A lone tyrosine stood among the leucines, valines and charged side chains of the binding site on the target, a lambda recombination protein from a viral metagenome, or possibly one domain of it.

Target sequence: MKITKLDALFSRYVRLLADGRCGKCGKHVGYENLATAHFYGRIRHTVRWDIRNVVALCNPCHYWLDVNPLAKSSFMYEVLSKEEIRELNRIANLTTKDYPIDKEALVKKFREGIKRLWEE

Starting minibinder sequence: DYVEEFERLRQRLERLARIYEESARSGDGERFKERLREDVQRVRRKMRSLRREFDKRRRSSSSSDADPDRDSEVTSAYREAWFLLRRLFRLLDA

Here is the predicted structure of the unmutated complex.
């Protein structure tokens, strides 16, 4: 399974769930103009496709949080509970040897989720 | 009142979250989980409809009728419900 295909499905699911609306400013920019912004970077494969680790954002909000680490941290606490942040941090610091990622299961999950959201 | 509507939807999502947690412990998961997904989807559709209606009314309002503090309250109530909705989609689609 190619990672780029899983990335595309994941991004589609996240952006559809957001209904074209930026998760920070609330502005409706449309599905095509949302980015899937990661809290822990995409190099951390244990959390790369974890819904807790992402928010759909318009490009201005995405850029603002990228260049303002304290604002990004504060925003993370707005989006997630303390328990979710703790668990995400724990997983993000594991290797895929210790936390294996079943990419085929993720593909199935996001395809099913996309189908449910597409009827909106 | 849009604040009240989004607060009611958030409270309904909280009740659905508690039902999910209870059903997960009981092991009666898959059939009950599908019903919960349908209910969460219904809440999402209502949230979408209400937010679109609010946005439409704000576009048609004159600047003299604007109430930024009230609009901020509506946006905040929507966001809190949306974050909980997102959490439920994650749990139910796992």
């Amino acid at each position: 399974m190619k990672i780029t295909k899983l990335d595309a499905l994941f991004s589609r699911y996240v952006r559809l769930l957001a209904d074209g609306r930026c998760g920070k400013c609330g502005k409706h920019v449309g599905y095509e103009n949302l980015a899937t912004a990661h809290f822990y970077g995409r190099i951390r494969h244990t959390v790369r496709w974890d819904i807790r680790n992402v928010v759909a954002l318009c490009n201005p909000c995405h850029y603002w949080l990228d260049v303002n680490p304290l604002a990004k941290s504060s925003f993370m606490y707005e989006v997630l509970s303390k328990e979710e942040i703790r668990e995400l941090n724990r997983i993000a610091n594991l290797t895929t040897k210790d936390y294996p990622i079943d990419k085929e299961a993720l593909v199935k999950k996001f395809r099913e989720g996309i189908k449910r959201l597409w009827e909106e | 009142d849009y604040v009240e509507e989004f607060e009611r939807l958030r409270q309904r999502l909280e009740r659905l979250a508690r039902i999910y947690e209870e059903s997960a412990r009981s092991g009666d998961g898959e059939r009950f989980k599908e019903r919960l997904r349908e209910d969460v989807q219904r809440v999402r559709r209502k949230m979408r409809s209400l937010r679109r209606e609010f946005d439409k009314r704000r576009r048609s309002s004159s600047s003299s009728d604007a109430d930024p503090d009230r609009d901020s309250e509506v946006t905040s109530a929507y966001r809190e419900a949306w974050f909980l909705l997102r959490r439920l989609f994650r749990l139910l689609d796992a």

All structures and binding effects here were computed, and none was tested experimentally. The 94-residue binder met the target mainly through its arginine-rich second helix and its third helix, which mixed aromatic and basic side chains. Each design was made from the best so far, the current lead.

F83A with R87K had a predicted consequence for complex formation: a large loss. The binder's Phe83 had rested against target Glu78 and Val79, while its third-helix neighbor Arg87 paired with target Glu84. Alanine may have left a hydrophobic gap, but the variant could not be placed reliably, and neither mutation was isolated.

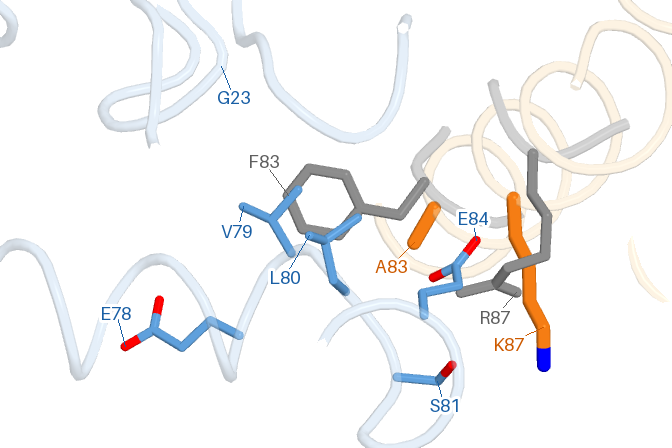
F83A and R87K near target Glu78, Val79 and Glu84, with old side chains gray, new ones orange and target residues blue. Only one of the repeated predictions is pictured each time, with dashes for its possible hydrogen bonds; the text goes by what most predictions agree on, which may be fewer bonds.

Binding with R48K and R51K was predicted to worsen sharply. On the binder's second helix, Arg48 had formed salt bridges with target Asp19 and Glu120, and Arg51 had hydrogen-bonded to the backbone of target Gly26. Lysine keeps the charge but lacks arginine's broad, flat hydrogen-bonding group. That may have mattered, though no dependable complex emerged to show it.

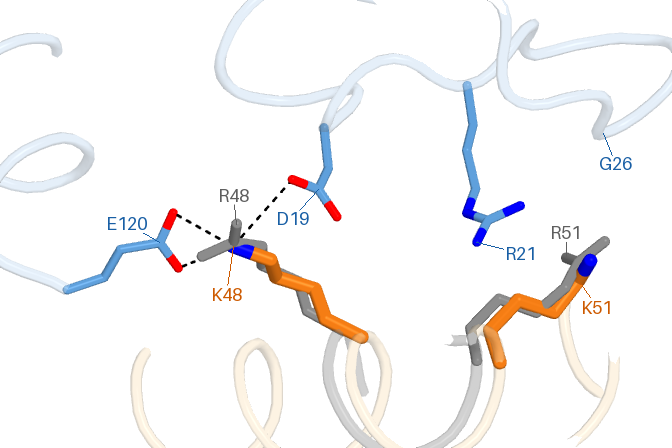
R48K and R51K beside target Asp19, Arg21, Gly26 and Glu120.

Q41R with R90S was a predicted gain for binding and became the current lead. On the binder's third helix, Ser90 still touched target Ile51, giving up a salt bridge to target Glu84 but escaping the like charge of target Arg52. On the second, Arg41 lay against target Arg116 instead of bonding to its backbone. Relief of repulsion at position 90 was plausible, but the credit belonged to the pair.

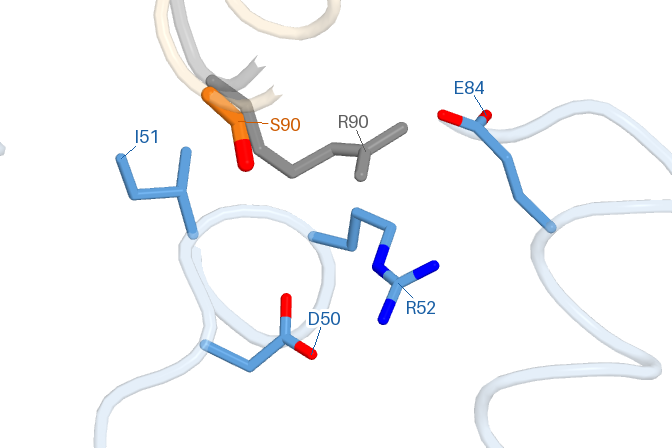
R90S beside target Ile51, Arg52 and Glu84.

For F89W with D93Q, the computed consequence was a large loss. Binder Phe89, late in the third helix, had covered target Leu17 and Leu117, and Asp93, in the binder's tail, had touched target Lys109. Tryptophan may have been too bulky between the leucines, but the variant's position was too uncertain to tell.

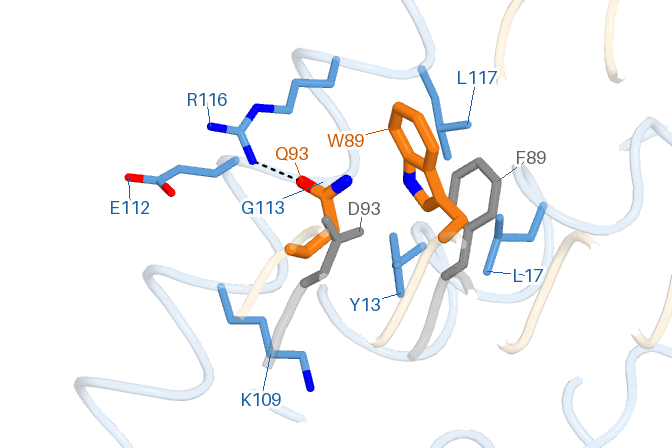
F89W and D93Q near target Leu17, Lys109 and Leu117.

Binding with F89H was predicted to improve, and the mutation was carried forward. Binder His89 kept both leucine contacts and added a hydrogen bond to target Glu120. A compact ring with polar nitrogens apparently suited a spot where hydrophobic surface bordered an acidic side chain.

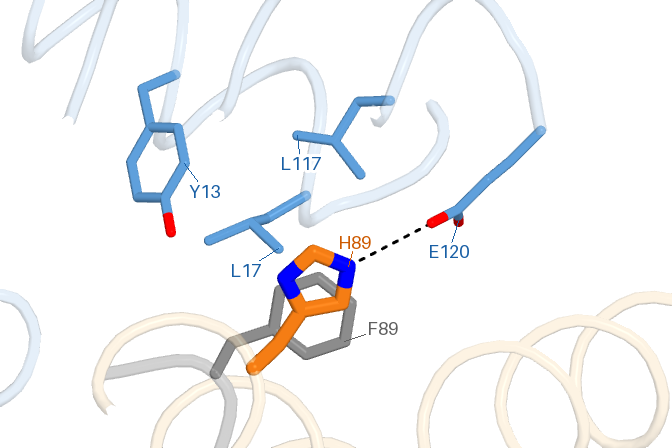
F89H among target Tyr13, Leu17, Leu117 and Glu120.

S63Q was about binding-neutral in the model and was not kept. Neither serine nor glutamine in this binder loop made lasting contact with the target.

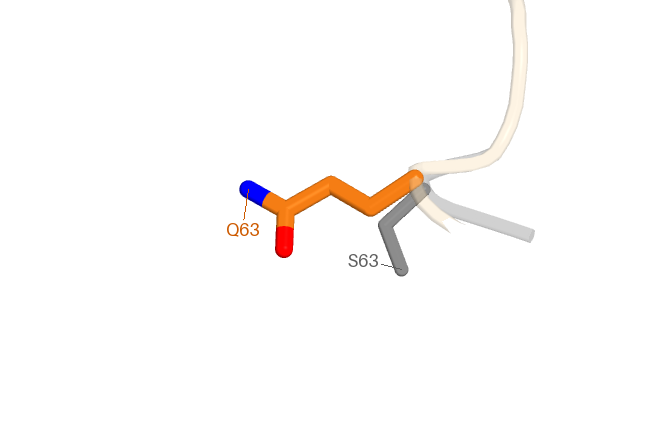
S63Q, with no target residue near enough to draw.

The predicted consequence of R87K with H89R was a large loss. Binder Lys87 preserved the salt bridge to target Glu84. Binder Arg89 paired with target Asp19 and Glu120 but left target Leu117, while binder Arg48 lost its own bridge to that aspartate. New salt bridges may be worth little when they displace existing ones and sacrifice packing.

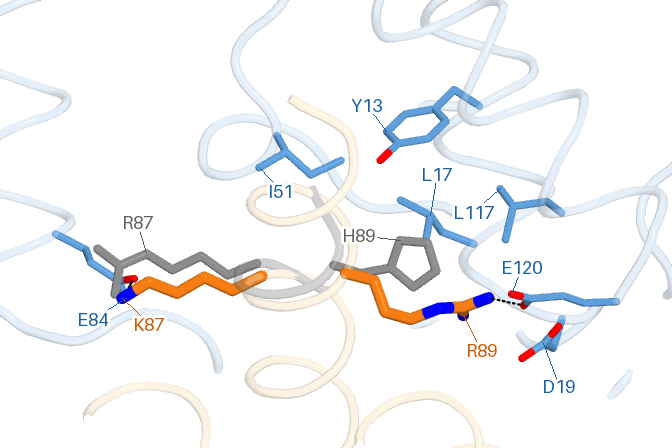
R87K and H89R near target Asp19, Glu84, Leu117 and Glu120.

Modeled binding with R87K and D93W worsened. Binder Asp93 had been hydrogen-bonded to target Tyr13, touching target Lys109 and paired with target Arg116; tryptophan merely leaned on that arginine. Since binder Lys87 again kept its salt bridge, position 93 seemed the likelier cause, although R87K was never tried alone.

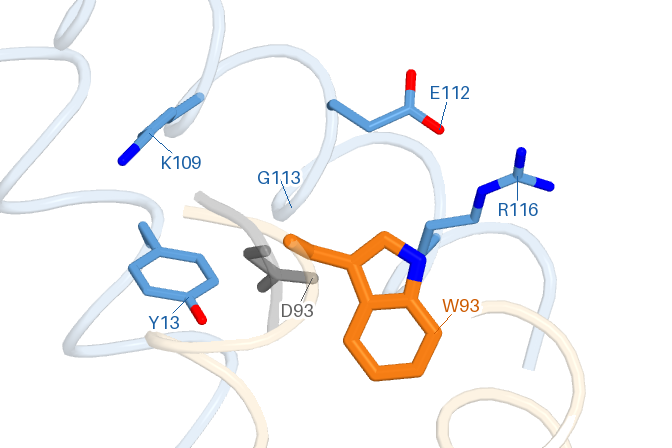
D93W near target Tyr13, Lys109 and Arg116.

R41K with H89N was a predicted loss for binding. Binder Lys41 touched target Glu120, as the arginine had. Binder Asn89 stayed on target Leu17 and hydrogen-bonded to target Arg116, but lost target Leu117 and Glu120, suggesting that polarity alone could not replace the histidine ring.

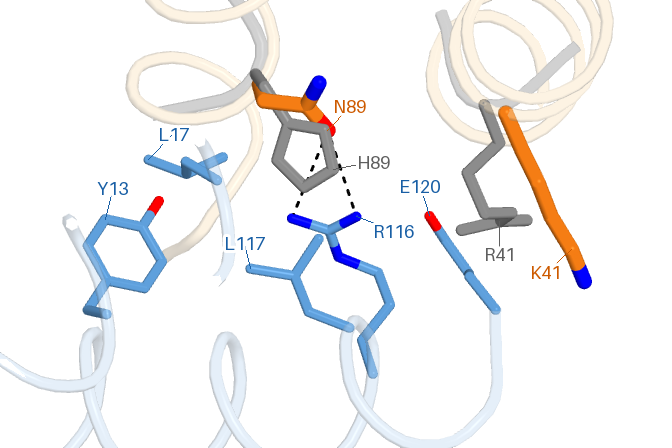
R41K and H89N near target Leu17, Arg116, Leu117 and Glu120.

For R44N with F83Q, the computed result was a large loss. Binder Arg44 had bonded to the backbone of target Leu16, lain against target Leu117 and paired with target Glu120. Binder Phe83 had covered target Val55 and Val79. No trustworthy arrangement was found for the variant, so shorter reach and lost hydrophobic contact both remained possible causes.

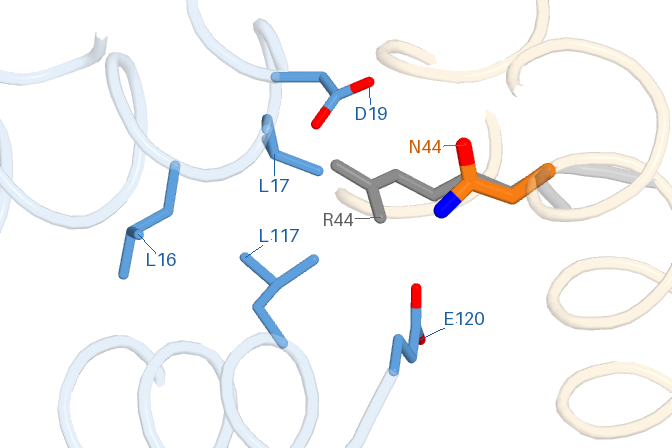
R44N, laid onto the earlier design's pose, near target Leu16, Leu117 and Glu120.

Binding with R41K and R51S was predicted to worsen. Binder Lys41 again touched target Glu120. Binder Ser51 hydrogen-bonded to target Arg21, but no longer lay along it or reached the backbone of target Gly26. Removing a like charge perhaps failed to repay the loss of a long side chain.

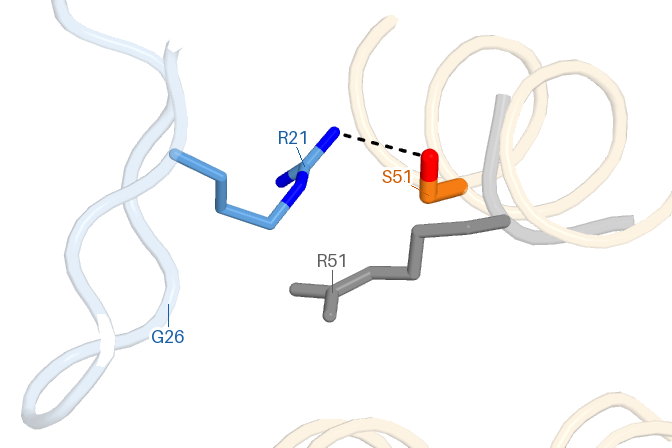
R51S beside target Arg21 and Gly26.

R41M with H89A was a computed loss for binding. Binder Met41 spread across target Arg116, Leu117 and Glu120, whereas binder Ala89 only grazed target Tyr13 and Leu17. The methionine's extra packing probably could not offset the missing ring and its hydrogen bond.

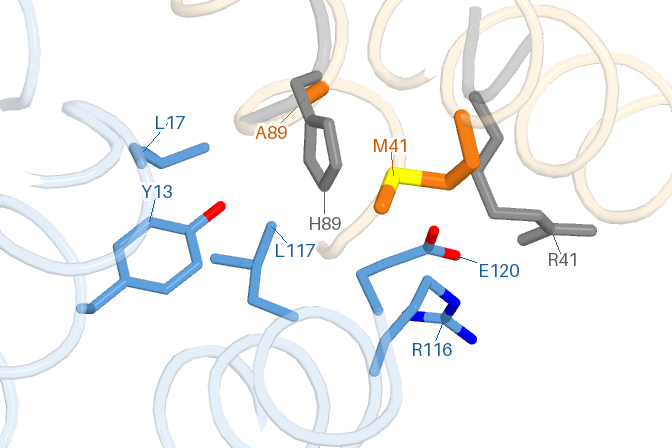
R41M and H89A near target Tyr13, Leu17, Arg116, Leu117 and Glu120.

R52D made essentially no difference to predicted complex formation, and the current lead stood. The binder's Arg52, on the second helix, had only brushed target Asp19, and the aspartate formed a salt bridge with target Arg21. It may have added little because binder Asp55 already offered that arginine a partner.

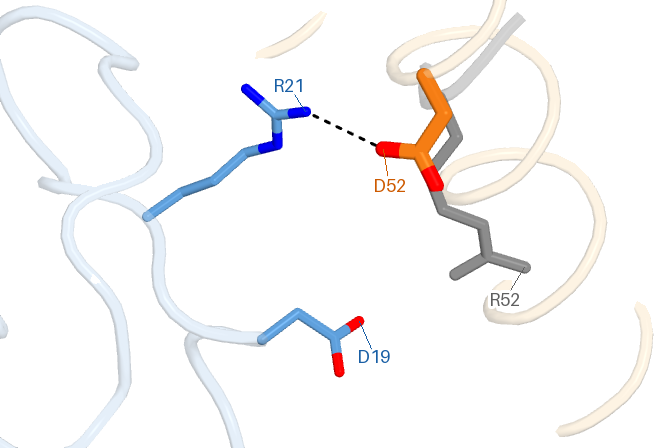
R52D near target Asp19 and Arg21.

Binding with R37E was predicted to worsen greatly. Binder Arg37, on the second helix, had lain against target Arg116 despite their like charges. Glutamate might have been expected to pair with it, yet made no steady target contact, and binder Arg79, Phe83 and Arg86 each lost some packing. Arginines can stack face to face, so the original contact may have helped seat the binder.

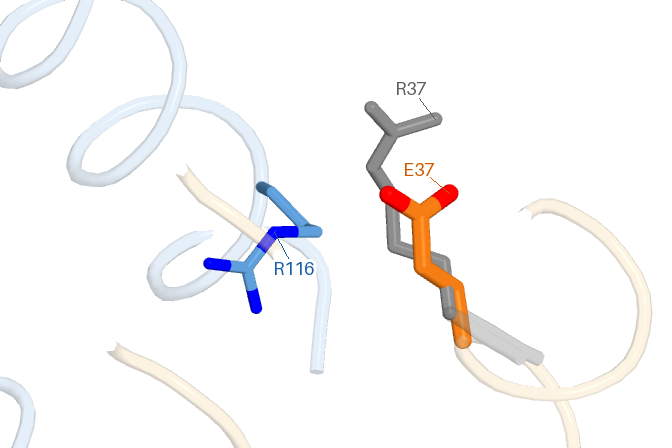
R37E near target Arg116.

R86I with S90R was a large predicted loss for binding. On the binder's third helix, Ile86 still touched target Leu17 and Ile51 but could not supply arginine's hydrogen bonds to the backbone of target Ile51 and Val54. Binder Arg90 again met the like charge of target Arg52 and gave up serine's contacts with target Tyr13 and Lys109. Either mutation could have contributed.

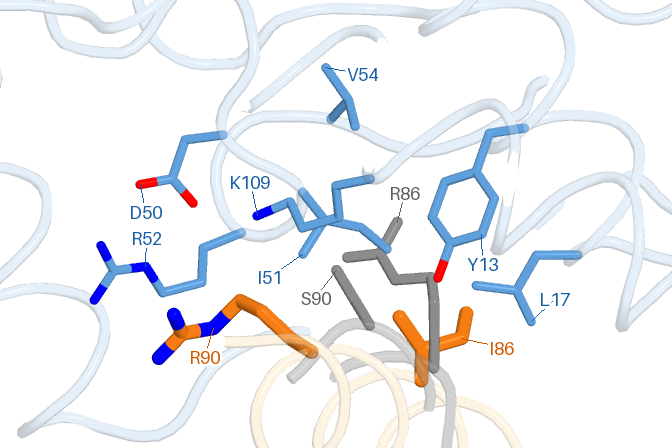
R86I and S90R near target Ile51, Arg52, Val54 and Lys109.

For Y78W with D93L, the predicted consequence was a gain, and both joined the current lead. On the binder's third helix, Trp78 extended tyrosine's contact with target Arg21 to target Gly23 and Gly26, where the absence of side chains lets a broad ring approach the backbone. Binder Leu93 traded aspartate's polar bonds for packing against target Tyr13, Lys109, Glu112 and Gly113. Wider surface contact at either position, or both, could explain the result.

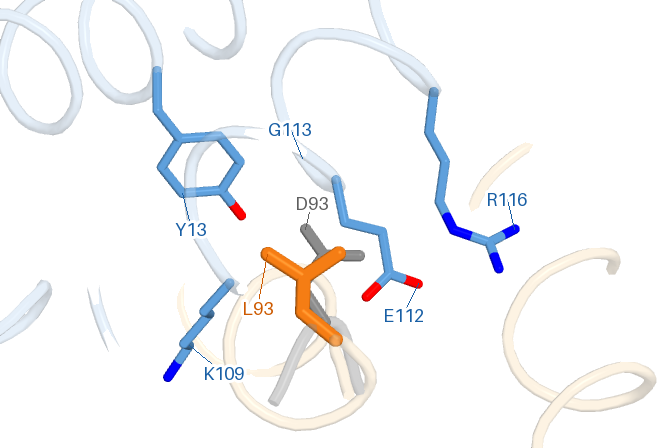
D93L among target Tyr13, Lys109, Glu112 and Gly113.

Predicted binding with R51K held about level, and the mutation was not adopted. Binder Lys51 still lay along target Arg21 and hydrogen-bonded to the backbone of target Gly26. This pointed to R48K as the likelier problem in the earlier lysine pair, although the surrounding design had since changed.

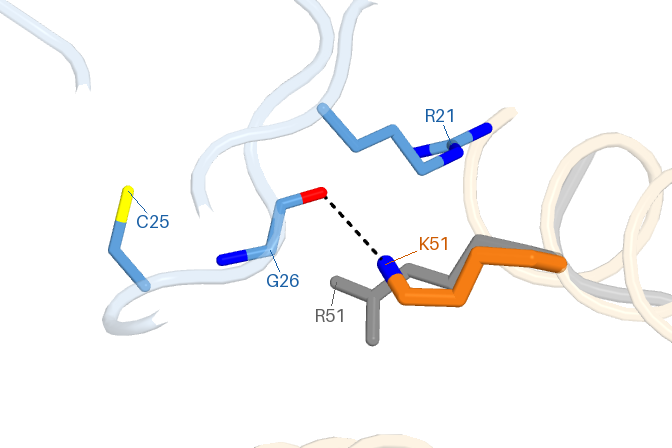
R51K beside target Arg21, Cys25 and Gly26.

The best design carried Q41R, Y78W, F89H, R90S and D93L, and was predicted to bind far better than the start, with a confidently modeled interface.

Final sequence: DYVEEFERLRQRLERLARIYEESARSGDGERFKERLREDVRRVRRKMRSLRREFDKRRRSSSSSDADPDRDSEVTSAWREAWFLLRRLHSLLLA

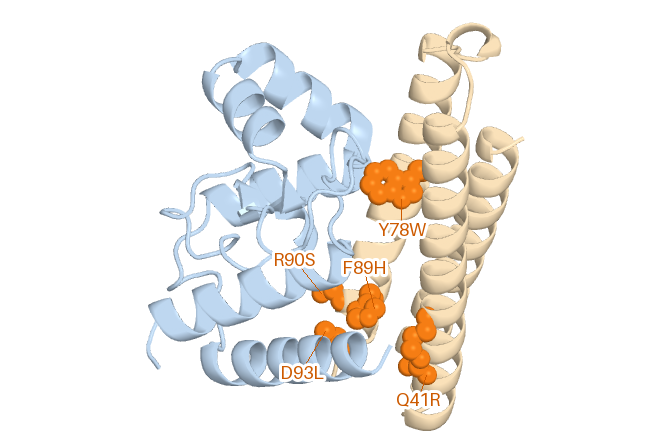
The final complex, with the target pale blue, the binder pale orange and side chains that differ from the start as orange spheres.

The predictions favored a binder that covered the target's Leu17 and Leu117 with a compact, hydrogen-bonding ring, histidine at position 89, and kept its own Arg37 against target Arg116. Single mutations supported both choices. Paired mutations suggested, less firmly, that the binder needed Phe83 on the target's valines, a broad aromatic at 78, a small polar residue at 90 and leucine at 93. They also favored arginines at binder positions 41, 44, 48 and 86, reaching the target's acidic side chains or backbone, while either arginine or lysine served at 51. The changes to avoid, by these predictions, were shortening those long side chains, replacing the compact ring at 89, and reversing a charge simply because two like charges sat close together.